Side-chain replacements in a minibinder for a Bacteroidota protein

The target was a pyruvate:ferredoxin oxidoreductase core domain-containing protein from Bacteroidota.

Target sequence: MRYEEIGCEDADYLLVAFGSSARICQKAMEVARGEGLKLGLLRPITLWPFPTKAISDRADKVKGILSVELNAGQMVEDVRLAVNGRVKVEHFGRLGGIVFTPDEIIAAVKEKLM

Starting binder sequence: SWILWDLRRNLYRIRRILTILPGRLNDKIVTRVLTRSLIRIRRYRRYIRRYISRRTIRRIIRLLRIYTRRYRRRRRIRRILRRILRILISV

In silico complex, binder last:
């Protein structure tokens, strides 16, 4: 299995995150659902190969996708190719080893996707 | 090495685009992704031979030559692919 899906079946918005970013996104999902914002998480296990089909299948089921990365936007380009413009795709990222908080991820969803 | 990772991912994206029939992908998305890949490949040109085998480079050149004809009605995409090809031939 090359990816994991968490809370995606009823999600309005999808988070895509690899590695340590996925743990923060999972916490963000829990916090967001407490306020009525249904976030799901798709976690690639490998970036080569990338879970293109899994992300593409979700594109018709969500209102937006946020790629959450510890960089200036690398994985988001693979997400854009997978969804091929069928749904809004945005990037949220940090550099320098500073992890984001769940609240920052939720704010990014509201600002960029809603 | 982050340079190796960045080079391999950009070459992977190019190969993915080249294996999909023109018109299946949104032209604006393809243009965006290929433009960003061109910038990265050009920036890291001096490292390509260090991190990417000659066999791999030759395979991608072959794909670029074959598939540039498939984008003949898409002048912007075709121009970007030719620029990528020119860089890879020069390494």
């Amino acid at each position: 299995m090359r990816y994991e899906e968490i809370g995606c079946e009823d999600a309005d918005y999808l988070l895509v995150a690899f590695g340590s970013s996925a743990r923060i996104c999972q916490k963000a999902m829990e916090v967001a659902r407490g306020e009525g914002l249904k976030l799901g998480l798709l976690r690639p296990i490998t970036l080569w190969p990338f879970p293109t089909k899994a992300i593409s299948d979700r594109a018709d089921k969500v209102k937006g996708i946020l790629s959450v990365e510890l960089n200036a936007g690398q994985m988001v380009e693979d997400v854009r190719l997978a969804v091929n413009g069928r749904v809004k795709v945005e990037h949220f990222g940090r550099l320098g080893g500073i992890v984001f908080t769940p609240d920052e991820i939720i704010a990014a969803v509201k600002e960029k996707l809603m | 090495s982050w340079i190796l990772w960045d080079l391999r991912r950009n070459l992977y994206r190019i190969r993915r685009i080249l294996t999909i029939l023109p018109g299946r992908l949104n032209d604006k998305i393809v243009t965006r992704v290929l433009t960003r890949s061109l910038i990265r490949i050009r920036r890291y040109r001096r490292y390509i031979r260090r991190y990417i085998s000659r066999r791999t480079i030759r395979r991608i050149i072959r794909l670029l030559r074959i598939y540039t004809r498939r984008y003949r009605r898409r002048r912007r995409i075709r121009r970007i692919l030719r620029r990528i090809l020119r860089i890879l031939i020069s390494v």

Nothing was measured at the bench, so every structure and every change in binding described here is a computed prediction.

The first round made the replacements R32K and R36I in the binder's second helix, and predicted affinity fell. Both arginines had formed salt bridges with the target's E77, and R36 had also hydrogen-bonded to the backbone of target G73. Lysine keeps the charge, but isoleucine can make neither interaction, which may explain the loss. The variant could not be placed reliably on the target, and the starting design remained the running best.

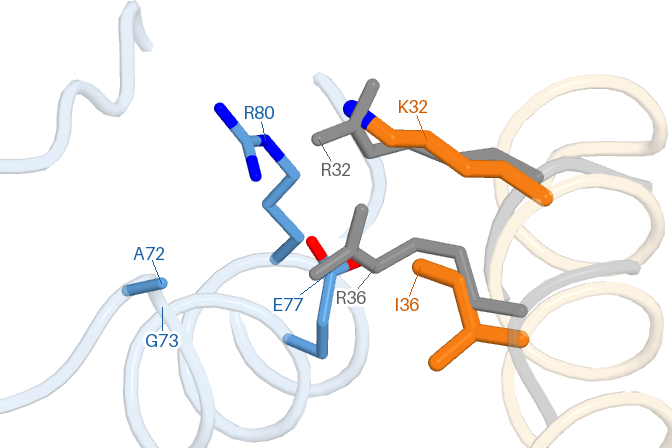
R32K and R36I near target G73, E77 and R80, with old side chains in gray, new ones in orange and target residues in blue. Only one of the repeated predictions is pictured each time, with dashes for its possible hydrogen bonds; the text counts only contacts that most of the models share.

W5M and R8L, in the first helix, were predicted to boost binding. The old side chains had only grazed the target's L47 and W48, and neither new one made a lasting contact. Binder R9 even lost its salt bridge to target D78, so the contacts did not explain the gain. Both replacements were carried forward.

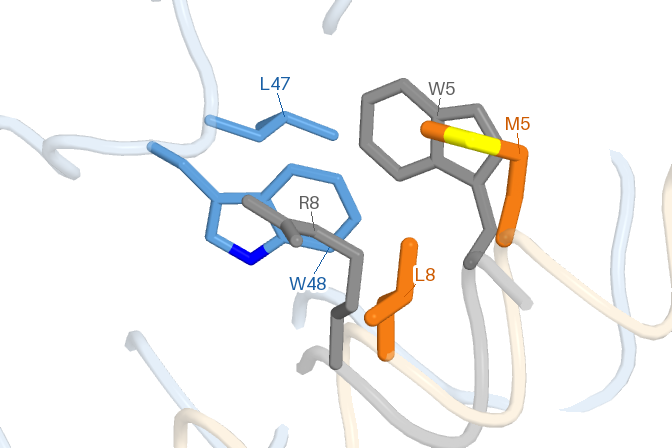
W5M and R8L beside target L47 and W48.

Predicted affinity rose with D6S, R9Q and I39A. At binder position 6, aspartate had hardly reached the target's Q74, whereas serine hydrogen-bonded to it, as did binder N10. R9 had lain against Q74, while Q9 rested on target W48. Position 39 made no consistent contact in either form. Neutral polar groups may have suited the uncharged amide of Q74, though no single replacement could be credited. All three joined the running best.

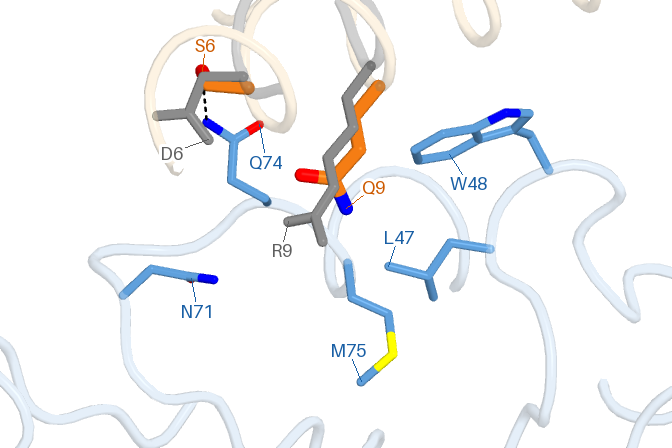
R9Q and D6S near target L47, W48 and Q74.

With S6A, Y12V and V33R, predicted affinity fell sharply, and the replacements were discarded. No dependable complex emerged, leaving only the old contacts as clues. Alanine lacked the hydroxyl that S6 offered the target's Q74, and valine lacked the ring that Y12 laid against target W48. A long, charged arginine may also have fitted poorly where V33 had nestled against target E77 and L81.

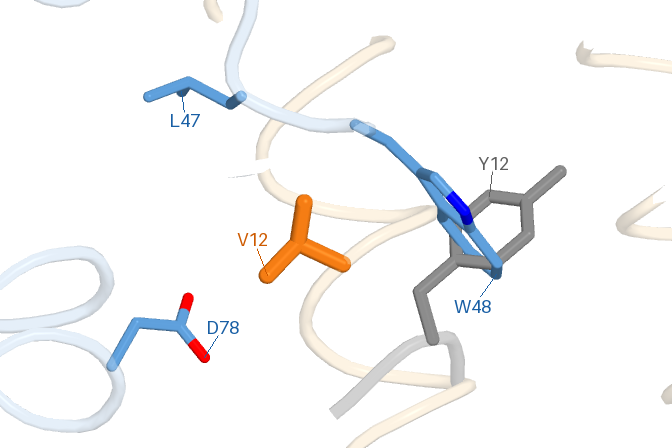
Y12V beside target L47, W48 and D78.

R16F and T56F were predicted to boost binding and entered the running best. Binder R16 had formed a salt bridge with the target's D78, whereas F16 packed against target T52 and L81, plausibly shielding nonpolar surface from water. Binder Q9 also gained contact with target L47. Position 56, in the third helix, had no stable contact before or after, so F16 was the likelier contributor, although it was not tested alone.

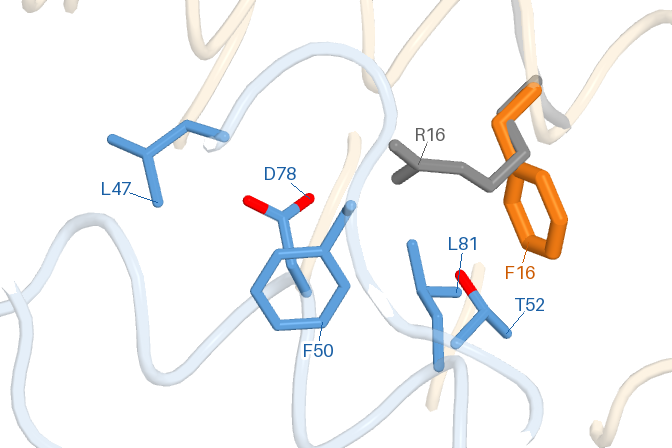
R16F among target T52, D78 and L81.

Q9H, I17V and N26M were predicted to diminish binding greatly and were dropped. In the running best, Q9 lay against the target's L47 and W48, I17 touched target L81, and the backbone of loop residue N26 hydrogen-bonded to target N84. A stiffer histidine, a shorter valine or an altered loop shape could each have spoiled the fit, but the variant's position was too uncertain to tell.

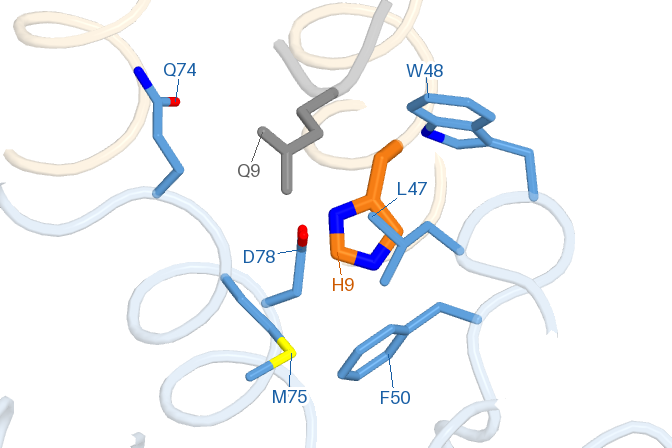
Q9H, laid onto the earlier design's pose, near target L47, W48 and Q74.

The next round brought R24G and I87V, and predicted affinity fell. Binder position 24 kept its backbone hydrogen bond to the target's N84, while position 87, in the fourth helix, had no regular target contact either way. The contacts therefore offered no explanation, though glycine might have loosened the loop. Neither replacement was kept.

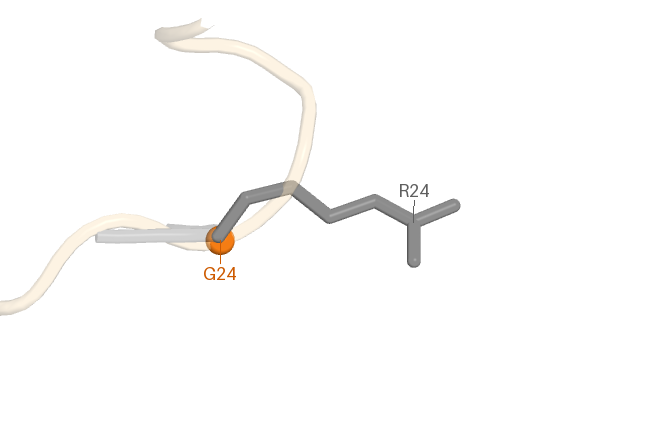
R24G, with no target residue close enough to be drawn.

A steep fall in predicted affinity followed N10K, F16L and R36N, leaving the running best unchanged. Binder N10 had hydrogen-bonded to the target's Q74, and F16 had covered target T52 and L81. R36 had paired with target E77 while bonding to the backbone of A72 and G73 in a target loop. Asparagine has neither the charge nor the reach for that double role, a plausible cost, but no trustworthy complex was available to separate the three effects.

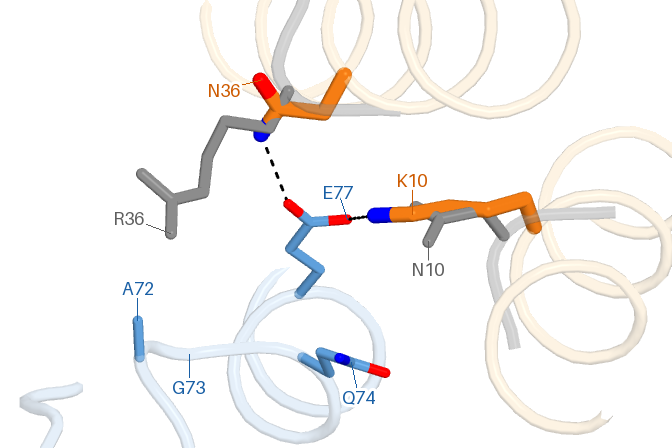
R36N and N10K near target A72, G73, Q74 and E77.

S6D and N26L were predicted to diminish binding severely and were set aside, with no clear placement on the target. Aspartate displaced the serine that bonded to the target's Q74, but it had been present in earlier designs that still formed a complex. That cast some suspicion on binder position 26. Its bond to target N84 came from the backbone, so any role for the asparagine side chain may have lain in shaping the loop.

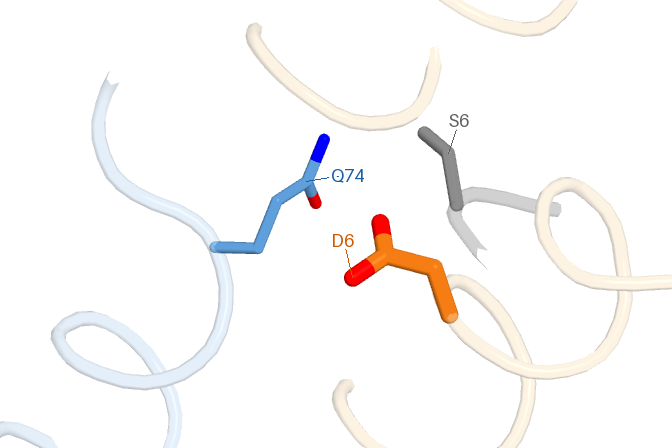
S6D, laid onto the earlier design's pose, beside target Q74.

M5F and S6Y left predicted affinity essentially unchanged. Binder M5 by now rested on the target's F18 and W48, and phenylalanine kept those contacts while adding target L47. Tyrosine leaned on target Q74 without the hydrogen bond that serine had made. Extra packing may have offset the lost bond, or both changes may have mattered little. The running best kept M5 and S6.

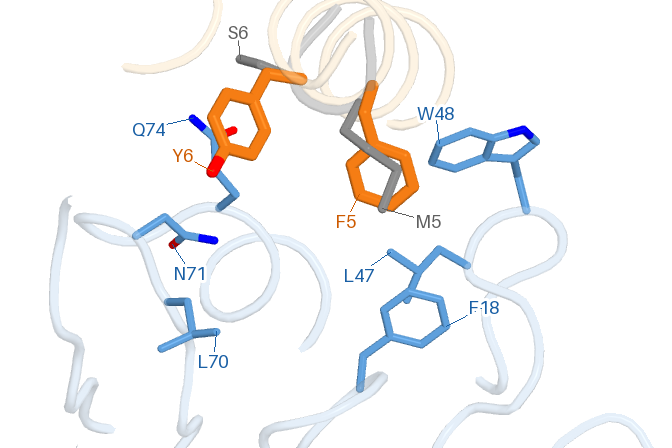
M5F and S6Y near target F18, L47, W48 and Q74.

Predicted affinity fell heavily with L25F and R32P, and neither was retained. In the binder's loop, F25 packed on the target's L81, which leucine had only brushed, but P32 gave up the contact with target R80. Binder R40 gained a salt bridge to target E77, while S6 and N10 lost their bonds to target Q74. Proline cannot donate a backbone hydrogen bond, so it may have distorted the second helix and shifted the whole interface.

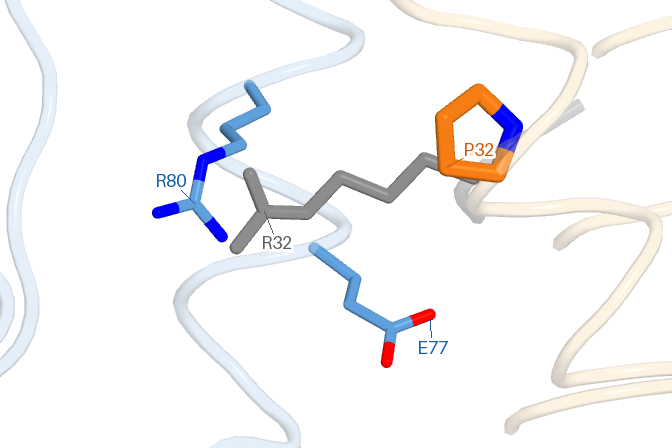
R32P beside target E77 and R80.

Q9L, L25Y and I29N were predicted to diminish binding markedly and went no further. Binder Q9 had touched the target's L47 and W48, L25 had been peripheral, and I29 had sat against target R80, L81 and N84. Putting polar asparagine into that close packing was a plausible penalty, although the bound arrangement was unresolved and the other replacements could have contributed.

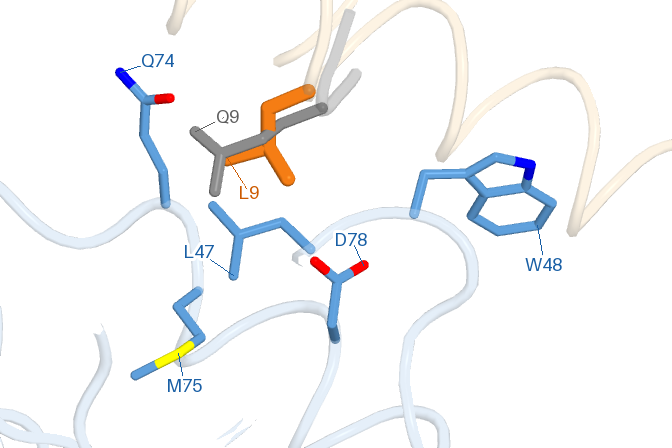
Q9L near target L47, W48 and Q74.

When M5F was paired with F16I, predicted affinity fell a long way, and the pair was rejected. No credible complex was obtained. Because F5 had been tolerated alongside Y6, suspicion fell mainly on binder position 16. Isoleucine is hydrophobic but branches close to the backbone, and it may not have spanned the target's T52 and L81 as the flat phenylalanine ring did.

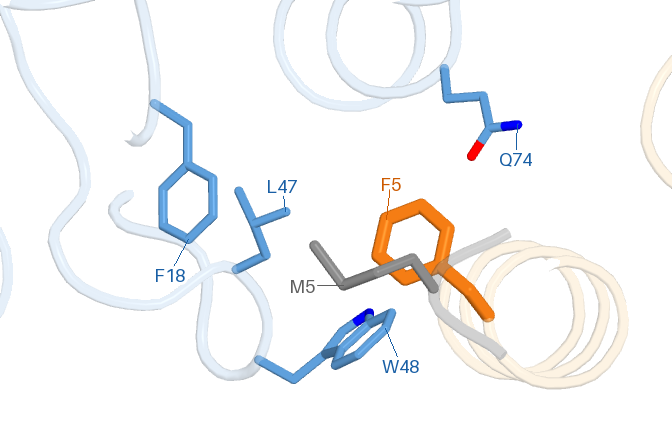
M5F near target F18, L47 and W48.

R24Y and R32A were predicted to diminish binding, so the running best stood. Y24 preserved the backbone bond to the target's N84. A32 removed a positive charge from beside target R80, which might seem helpful, but also lost the packing against it. Binder R36 then lay near R80 and lost its bond to target G73. R32 may thus have supported the local arrangement despite the charge repulsion.

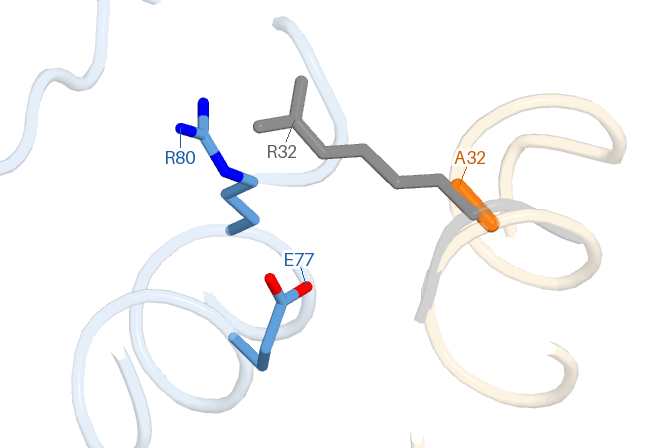
R32A beside target E77 and R80.

R13Q together with F16Q produced a large fall in predicted affinity and was not adopted. Binder R13 had formed a salt bridge with the target's D78, bonded to the backbone of target Q74 and packed along E77, D78 and L81 in the same target helix. Glutamine could supply neither that charge nor the nonpolar face that F16 presented to target T52 and L81. Either loss might explain why no convincing complex formed.

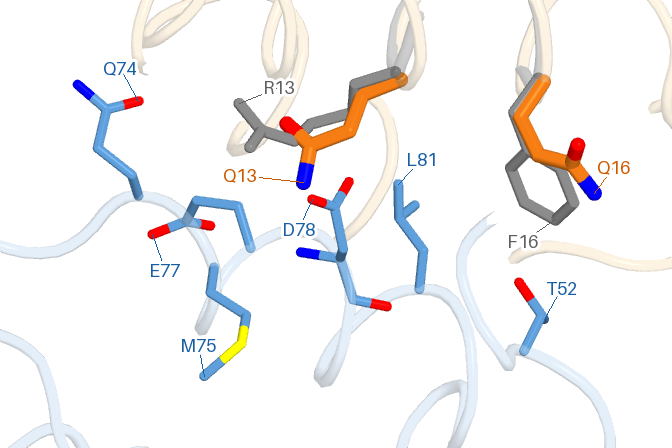
R13Q and F16Q, laid onto the earlier design's pose, near target T52, Q74, D78 and L81.

Predicted affinity fell with M5F, L8Y and V33T, and the running best was retained. F5 touched the target's L47 and W48 but not its F18, Y8 stayed on W48 as leucine had, and binder Q9 lost contact with L47. T33 hydrogen-bonded to target E77 in place of valine's packing on E77 and L81. The new bond may not have repaid the lost nonpolar contact.

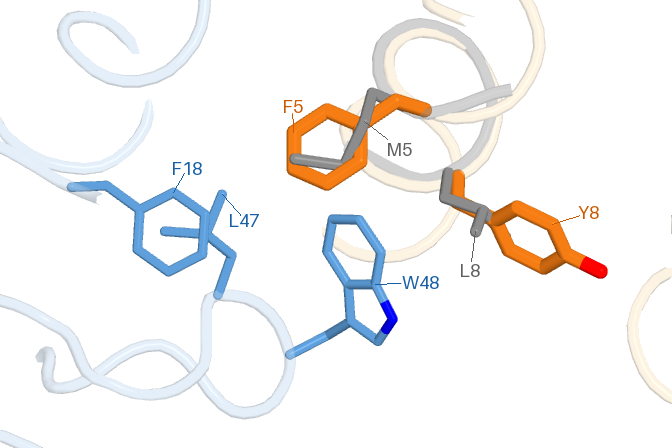
M5F and L8Y beside target F18, L47 and W48.

L8I and R13N were predicted to diminish binding substantially and were abandoned, with the binder's placement left in doubt. Isoleucine kept the hydrophobic character of L8, which had touched the target's W48, though with a different shape. Asparagine was the more drastic change, being neutral and much shorter than the arginine that reached target D78 and Q74. It seemed the likelier cause.

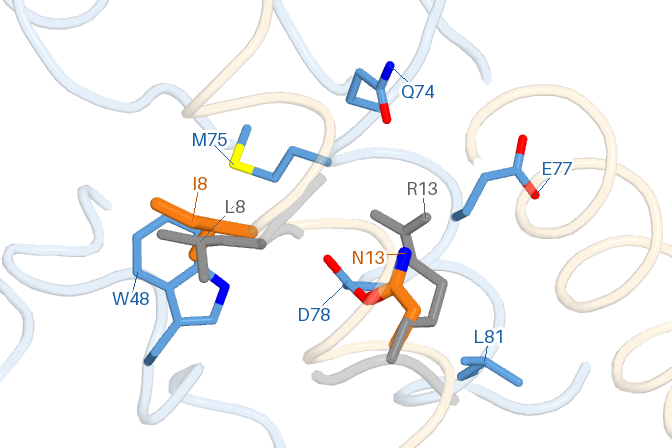
R13N and L8I, laid onto the earlier design's pose, near target W48, Q74, D78 and L81.

With Y12M and N26A, predicted affinity fell steeply, and both were left out. Methionine removed the aromatic ring lying against the target's W48, and alanine altered the loop residue whose backbone bonded to target N84. No reliable complex could be modelled. Other replacements at both binder positions had accompanied large losses, so the two could not be disentangled.

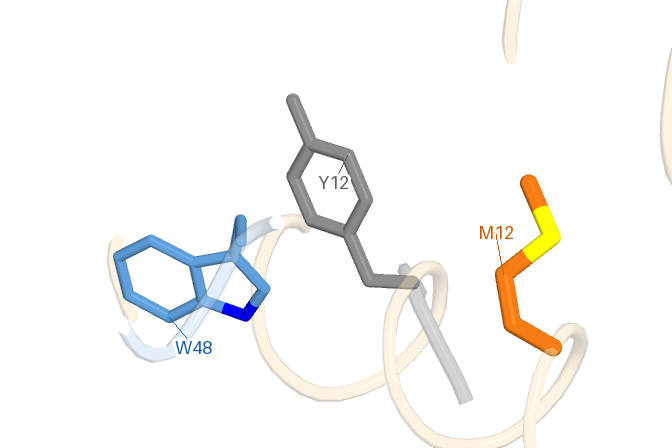
Y12M, laid onto the earlier design's pose, beside target W48.

The best design overall came from the fifth round and carried W5M, D6S, R8L, R9Q, R16F, I39A and T56F. Its predicted affinity was far above that of the start, and its interface was modelled with confidence.

Final binder sequence: SWILMSLLQNLYRIRFILTILPGRLNDKIVTRVLTRSLARIRRYRRYIRRYISRRFIRRIIRLLRIYTRRYRRRRRIRRILRRILRILISV

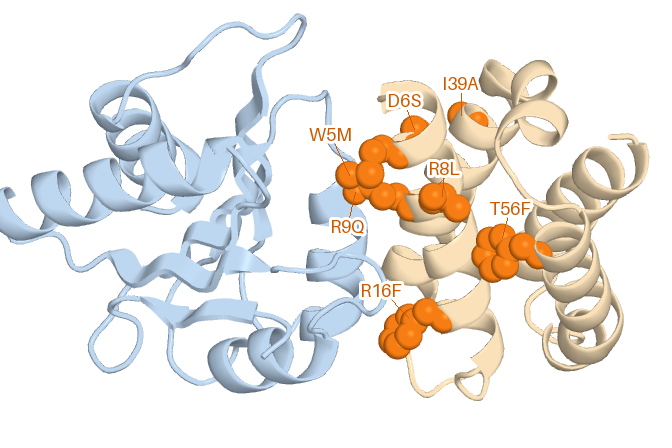
The final complex, with the target in pale blue, the binder in pale orange and side chains that differ from the start as orange spheres.

The predictions favored a binder that covered two nonpolar patches. The target's W48, with F18 and L47 nearby, was met by binder M5, L8, Q9 and aromatic Y12. The target's L81 was surrounded by binder F16, I17, I29 and V33, and variants with leucine, isoleucine or glutamine in place of the ring at 16 all fared much worse.

Around those patches, the predictions favored long, positive arginines at binder positions 13 and 36, pairing with target D78 and E77 and reaching the target backbone. Neutral polar S6 and N10, along with R40, bonded to target Q74, though position 6 also tolerated tyrosine in one pairing. The binder loop held target N84 through backbone bonds, with R24 and N26 best left in place.

The predictions argued against shortening or neutralizing those arginines, removing the ring at 12 or 16, putting polar groups at 29 or 33, and replacing R32, especially with proline. Since every round combined replacements, these preferences for individual positions remain inferences.